Side-chain replacements in a nanobody against an ABM domain protein

The target, an ABM domain-containing protein from Actinomycetota: MLIVTARVRLQTGKSQEFLEAVRVMKPQVMNDPGAIEYSLHRSADEPDMFLFYERYETNEAFDYHLSTAHFKVLAGQIDPLMAVPGEIGMWVEELL

The starting nanobody: EVQLVESGGGLVQAGGSLRLSCAASGFTGFFYIMTWYRQAPGKEREWVAAINNYGRTKYADSVKGRFTISRDNSKNTVYLQMNSLKPEDTAVYYCNVEIYGEDDDSEEYWGQGTQVTVSS

The two are predicted to dock like this:
């Protein structure tokens, strides 16, 4: 399982526009082959900070998601709302 | 404004190595792809290697196993490590960035290039 995290800090006053863009795109992601989970979280401490938490069966499933029209549309909608570059993490589940 | 500045080119013997750099500025991008292209005299520009801001890479068959593309998030810089260089790798190397907008549209930006010359 591949885990992808993306931390996004928005410009002040942009969270509703951001949330609407993600709300429209999320159902389409759930139809991407090998997409298991696609969750958005607001920071408990910082009002304009959000975390994408995503699960994919394989690296190839993630590459497919990045190639979709719905992802590219979202990327264009979010980019002007961001205050700073996003922070991306890539993780693999440890079996304990 | 988006700016791309390549560096690290030069003259090297066959079998040698070079590391190219592309310093990028003027965009934040939720998703973007940075690509190295090359153009030899009298030939069309050739795609070489690409990396996106999620760290996913692709390579042309002619450079697989010899070239490595990487990025440094802290400096917004992309590198091309070129090992086992051949005379046919001689070209001007260009950095490109593709930034996506609404409706699957994209914009491309180019650097001015850096010369790589591989002598036999």

The site joins a helical stretch of the target, from Asn59 to Asp79, with a following loop and hydrophobic strand residues. The binder's Phe30 nestles among the target's Val8, Phe52, Phe71, Ala75, Ile78 and Met82. All structures and binding outcomes here are computed, and none is measured.

Each design alters the template, the best sequence so far. Replaced residues are the binder's, and those they touch are the target's. Numbering is sequential along each chain, with no antibody scheme.

Gly29 in CDR1 hydrogen-bonds through its backbone to the target's Asp79. Is Gly29 to Ser predicted to give a stronger binder, a weaker one, or no change? A stronger binder, which becomes the template. Serine keeps a hydrogen bond to Asp79, while the binder's Asn53 gains contact with Ile88 and its Tyr100 with Ala75. A small hydroxyl side chain probably suits the neighbouring carboxylate.

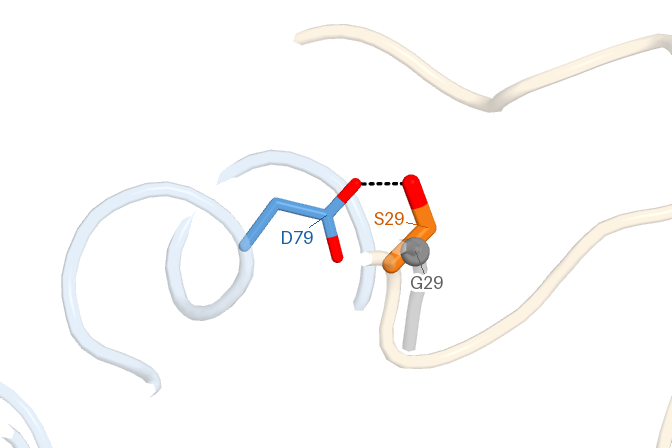
Gly29 to Ser beside Asp79, with the old side chain gray, the new one orange and target residues blue. The close-ups each come from a single predicted structure, whose polar contacts are dashed; only those that persist from model to model count as bonds in the text.

Phe31 rests on the target's Leu66 and Phe71, and Tyr100 in CDR3 on Phe71, Lys72 and Ala75. Do Phe31 to Trp and Tyr100 to Gln favour predicted binding? They strongly disfavour it, and no reliable complex emerges. Tryptophan may crowd the helix, or glutamine may cover it poorly.

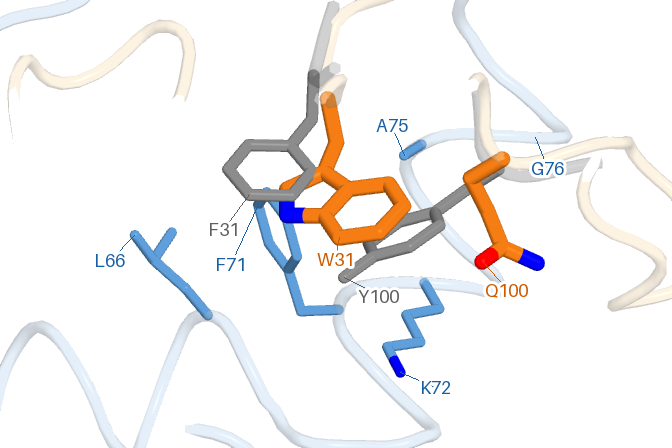
Phe31 to Trp and Tyr100 to Gln near Leu66, Phe71, Lys72 and Ala75.

Phe31 meets Leu66 and Phe71, while Asp103 grazes Val73. Do Phe31 to Pro and Asp103 to Glu make the modelled binder stickier? No, far less sticky, with its placement uncertain. Proline removes the aromatic ring and constrains the backbone, making it the likelier cause, though it is not tested alone.

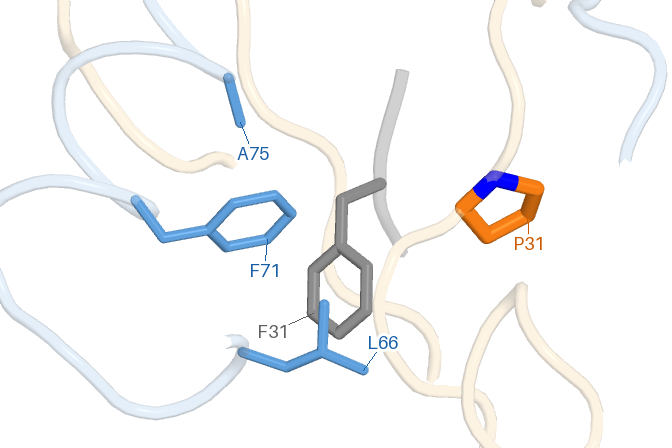
Phe31 to Pro, laid onto the template's pose, near Leu66, Phe71 and Ala75.

In CDR2, Tyr54 lies against the target's Val4, Phe62, Leu66 and Ile88. Arg56 touches Asn59 and Phe62 and forms a salt bridge with Asp63. Which way does predicted affinity move with Tyr54 to Glu and Arg56 to Tyr? Sharply downward, leaving no dependable binding geometry. The pair puts a charge into a hydrophobic patch and removes the salt bridge, and either could be costly.

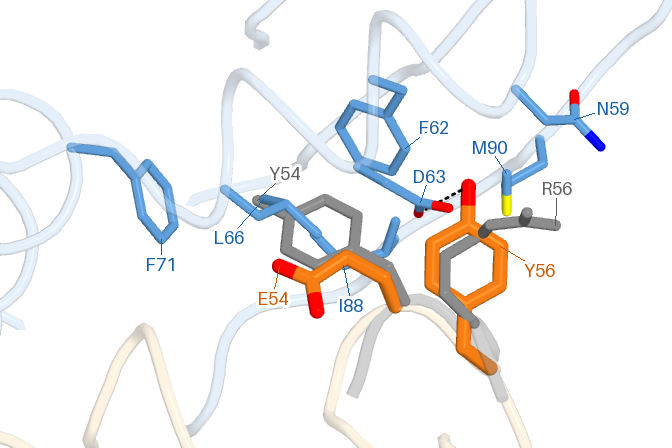
Tyr54 to Glu and Arg56 to Tyr near Phe62, Asp63, Leu66 and Ile88.

Ser29 hydrogen-bonds to Asp79, and the binder's Asn52 just reaches Leu66. Is the target expected to be held more firmly after Ser29 to Thr and Asn52 to Val? No, much less firmly, and the binder cannot be placed with confidence. Both new side chains branch close to the backbone and might distort their loops.

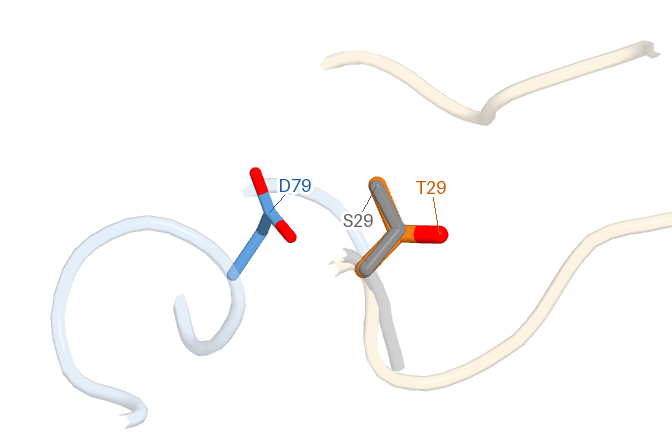
Ser29 to Thr beside Asp79.

Tyr54 fills its hydrophobic patch, and Gly101 skims Lys72 and Gly76. Do Tyr54 to Trp and Gly101 to Phe give a stronger, weaker or unchanged predicted binder? A weaker one. Tryptophan adds Ala6 and Phe71 to its partners, while phenylalanine only brushes the helix. The binder's Asn53 loses Ile88 and its Tyr100 loses Ala75, suggesting that the added bulk shifts the fit.

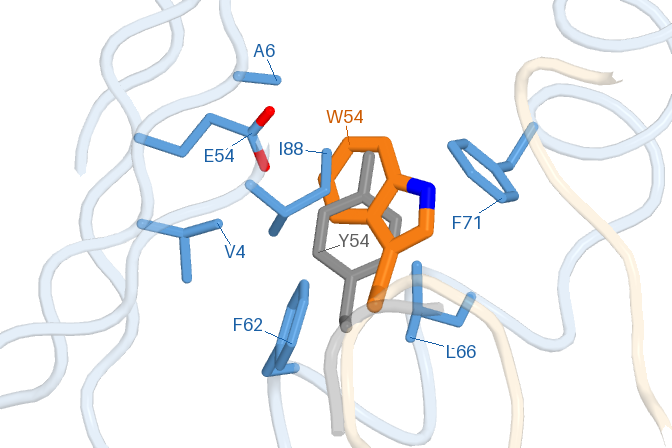
Tyr54 to Trp among Val4, Ala6, Phe62, Leu66, Phe71 and Ile88.

Arg56 pairs with Asp63, and Tyr100 covers Phe71, Lys72 and Ala75. Do Arg56 to Tyr and Tyr100 to Asp favour computed binding? They disfavour it heavily, yielding no trustworthy complex. Tyrosine cannot supply arginine's charge, nor aspartate a broad ring, so both losses may contribute.

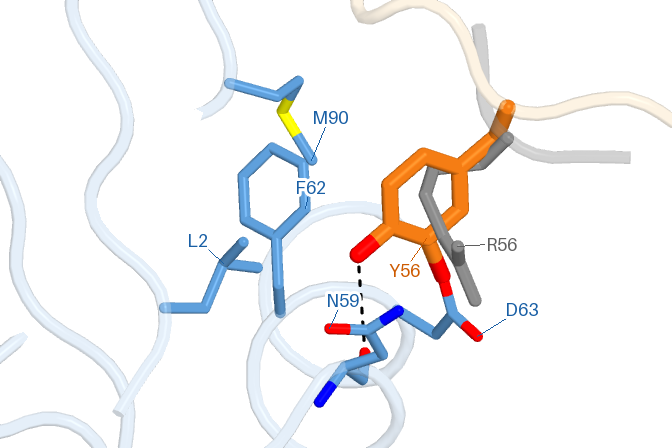
Arg56 to Tyr near Asn59, Phe62 and Asp63.

Tyr100 again starts against Phe71, Lys72 and Ala75. Does Tyr100 to Phe alone make the modelled binder stickier? No, about equally sticky, so the template stays. The ring keeps Lys72 and Ala75 but lets go of Phe71, and the binder's Asn53 loses Ile88. The hydroxyl appears dispensable.

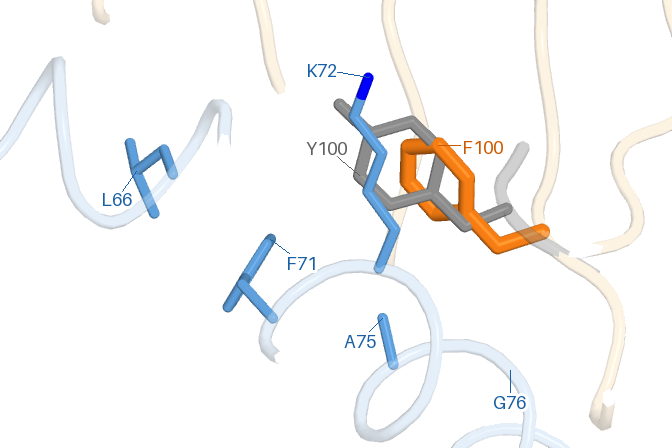
Tyr100 to Phe near Phe71, Lys72 and Ala75.

Tyr54 contacts Val4, Phe62, Leu66 and Ile88, while Glu102 lightly touches Gly76 and Gln77. Where does predicted affinity go with Tyr54 to Trp and Glu102 to Gln? Downward. Tryptophan trades Val4 for Phe71 and Met90, glutamine settles on Gly76, and the binder's Asn53 loses Ile88. Both designs with Trp54 fare worse, hinting that it is oversized, although each carries a second replacement.

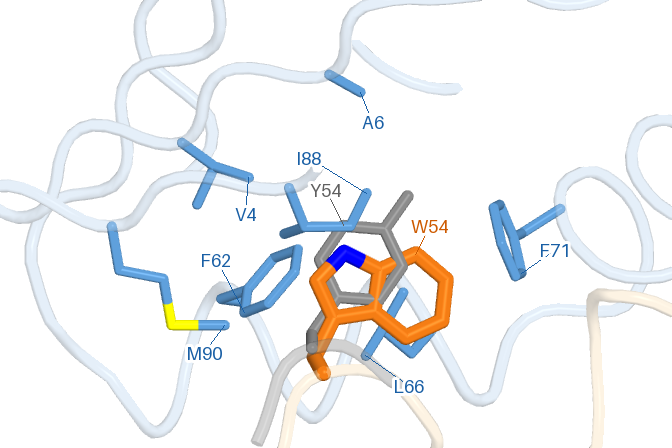
Tyr54 to Trp near Val4, Phe62, Leu66, Phe71, Ile88 and Met90.

Ser29 bonds to Asp79, and Phe31 leans on Leu66 and Phe71. Are Ser29 to Ala and Phe31 to Asp expected to hold the target more firmly? No, far less firmly, with no credible docking. Alanine lacks the hydroxyl, and aspartate brings a charge to an oily surface, plausibly the greater penalty.

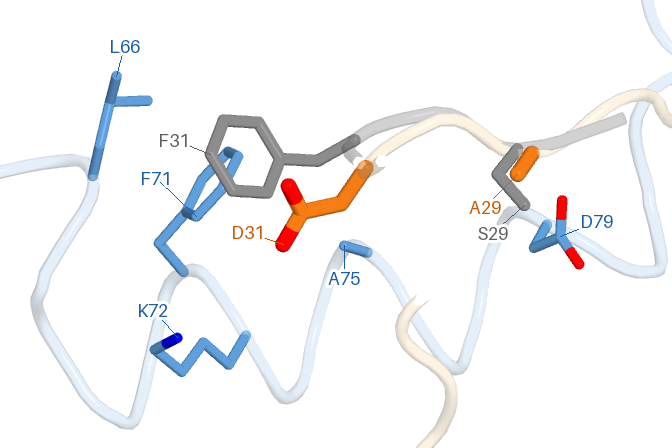
Ser29 to Ala and Phe31 to Asp near Leu66, Phe71 and Asp79.

Glu102 sits at the edge of Gly76 and Gln77, and Asp104 presses against Lys72. Do Glu102 to Lys and Asp104 to Gly strengthen, weaken or preserve predicted binding? They strengthen it, and both enter the template. Lysine grazes Val73, Gly76, Gln77 and Pro80, glycine skims Lys72 and Val73, and the binder's Tyr100 loses Ala75. These contacts do not explain the gain. A less acidic or more flexible CDR3 might.

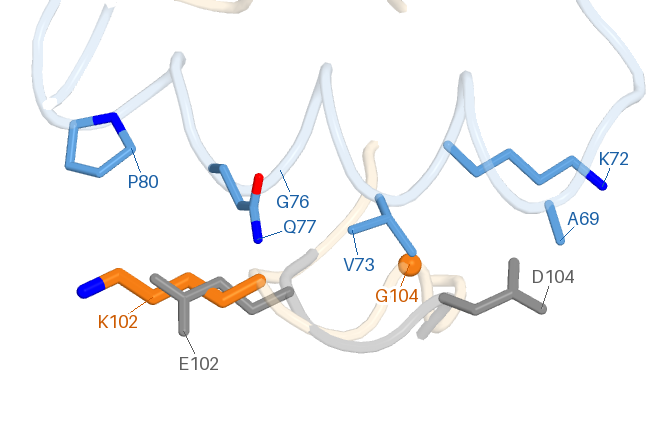
Glu102 to Lys and Asp104 to Gly near Lys72, Val73, Gly76, Gln77 and Pro80.

Gly101 has only faint contact with Lys72 and Gly76. Does Gly101 to Phe, on its own, favour modelled binding? It disfavours it. The ring merely brushes those residues and Val73, although the binder's Arg56 gains contact with Phe62 and its Lys102 with Gln77. A large hydrophobic group probably finds no pocket here.

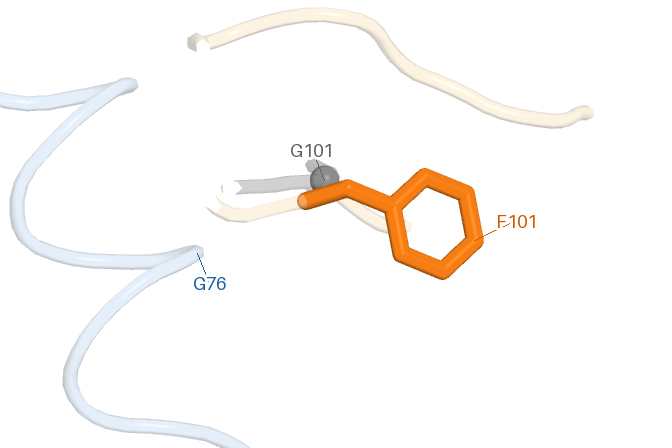
Gly101 to Phe near Gly76.

Thr28 lies on the target's loop at Met82, Val84 and Pro85, and Gly101 remains near Lys72 and Gly76. Do Thr28 to Ile and Gly101 to Asp make the predicted binder stickier? Yes, stickier, and this becomes the template. Isoleucine touches Met82 and Val84, while aspartate stays lightly against Lys72 and Gly76. Better hydrophobic matching or attraction to the lysine could be responsible, but the two cannot be separated.

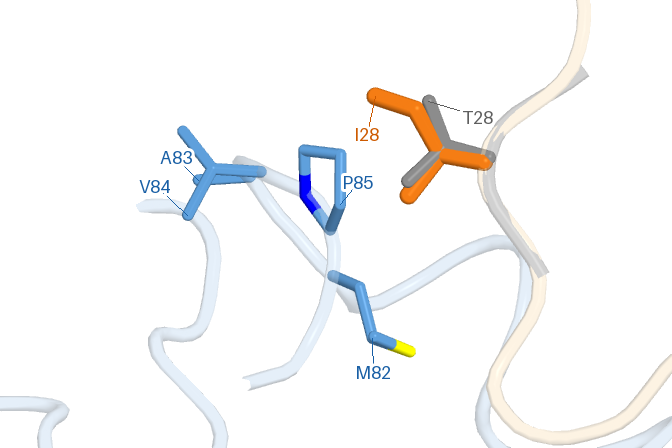
Thr28 to Ile beside Met82, Ala83, Val84 and Pro85.

Ile28 rests on Met82 and Val84, while Arg56 meets Asn59 and bridges to Asp63. Which way does computed affinity move with Ile28 to Thr and Arg56 to Ser? Downward. Threonine regains Pro85, but serine scarcely reaches Asp63. The lost salt bridge is a likely cost, as may be the more polar residue at 28.

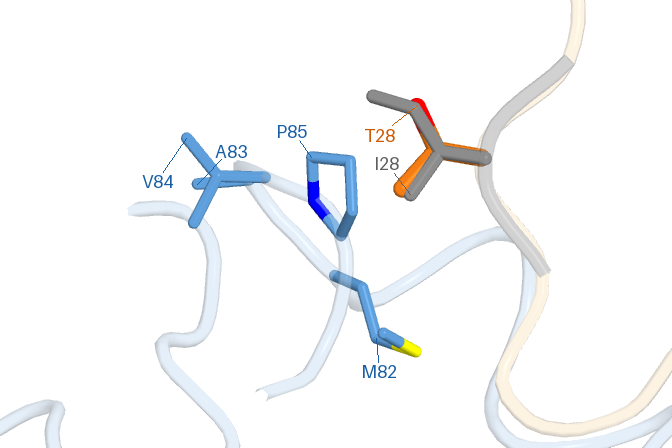
Ile28 to Thr beside Met82, Ala83, Val84 and Pro85.

Phe31 contacts Leu66 and Phe71, and Asp101 grazes Lys72 and Gly76. Is a firmer hold expected from Phe31 to Leu and Asp101 to Thr? No, about as firm, and the template is retained. Leucine keeps only Phe71, and threonine stays peripheral. The binder's Phe30 gains Ala6 and its Lys102 gains Gln77, while its Tyr54 loses Val4 and Met90. A medium-sized hydrophobic residue seems acceptable at 31, at least in this pairing.

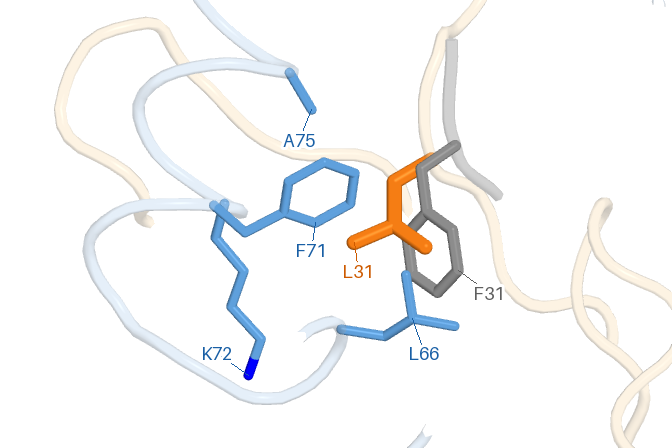
Phe31 to Leu near Leu66, Phe71, Lys72 and Ala75.

Gly104 skims Lys72 and Val73. Is Gly104 to Phe predicted to give a stronger, weaker or unchanged binder? A weaker one. The ring settles on Ala69 and Val73, and the binder's Arg56 and Lys102 gain Phe62 and Gln77 respectively, but its Tyr54 loses Met90. The loop may need glycine's small size or backbone freedom.

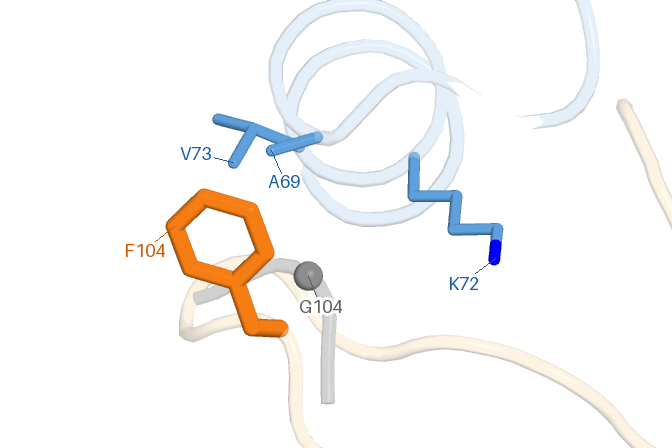
Gly104 to Phe near Ala69, Lys72 and Val73.

From that same light contact with Lys72 and Val73, does Gly104 to Leu favour modelled binding? It disfavours it. Leucine lies against Ala69, Lys72 and Val73, with the same shifts elsewhere as phenylalanine. This suggests a problem with bulk in general, beyond aromatic rings.

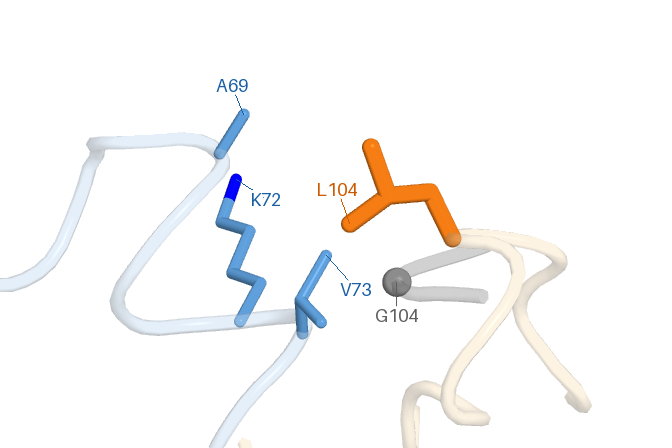
Gly104 to Leu near Ala69, Lys72 and Val73.

Ile28 touches Met82 and Val84, and Gly104 borders Lys72 and Val73. Do Ile28 to Leu and Gly104 to Tyr make the predicted binder stickier? No, less sticky. Leucine adds Pro85, tyrosine rests on Val73, and the binder's Arg56 gains Phe62. Another large residue at 104 could account for the decline, leaving leucine's effect unresolved.

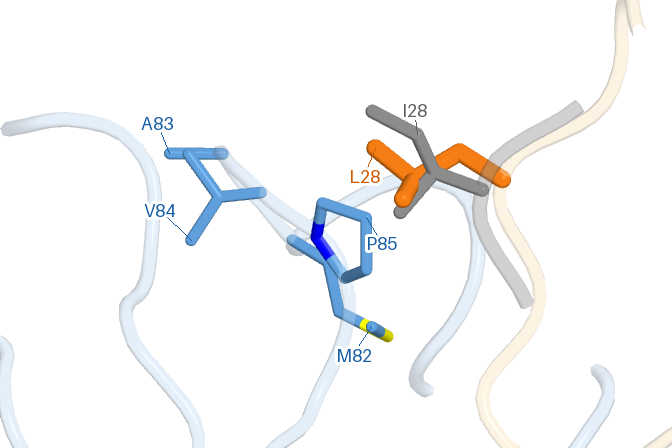
Ile28 to Leu beside Met82, Ala83, Val84 and Pro85.

The best design carries Ile28, Ser29, Asp101, Lys102 and Gly104. It is predicted to bind far better than the start, with a confidently modelled interface.

Its sequence: EVQLVESGGGLVQAGGSLRLSCAASGFISFFYIMTWYRQAPGKEREWVAAINNYGRTKYADSVKGRFTISRDNSKNTVYLQMNSLKPEDTAVYYCNVEIYDKDGDSEEYWGQGTQVTVSS

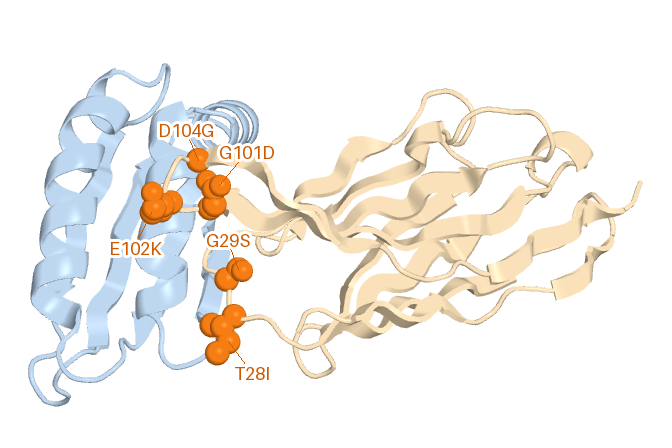
The final complex, with the target pale blue, the binder pale orange and side chains that differ from the start as orange spheres.

The predictions favour a hydrophobic centre with polar anchors. The binder's Phe30, never replaced, occupies the target's main hydrophobic cluster. Position 31 suits phenylalanine, or perhaps leucine, against Phe71. Tyr54 covers Val4, Phe62, Ile88 and Met90, position 100 takes tyrosine or phenylalanine against Lys72, and Ile28 matches Met82 and Val84. The anchors are Ser29 and the Phe30 backbone at the target's Asp79, and Arg56 at its Asp63.

At the CDR3 rim, the predictions favour a small residue at 101, and Lys102 together with Gly104. They most clearly discourage phenylalanine at 101 and large hydrophobic residues at 104, even when these add contacts. Paired replacements also argue, less decisively, against tryptophan or acidic residues at 31 and 54, proline at 31, threonine or alanine at 29, and giving up Arg56 or the ring at 100.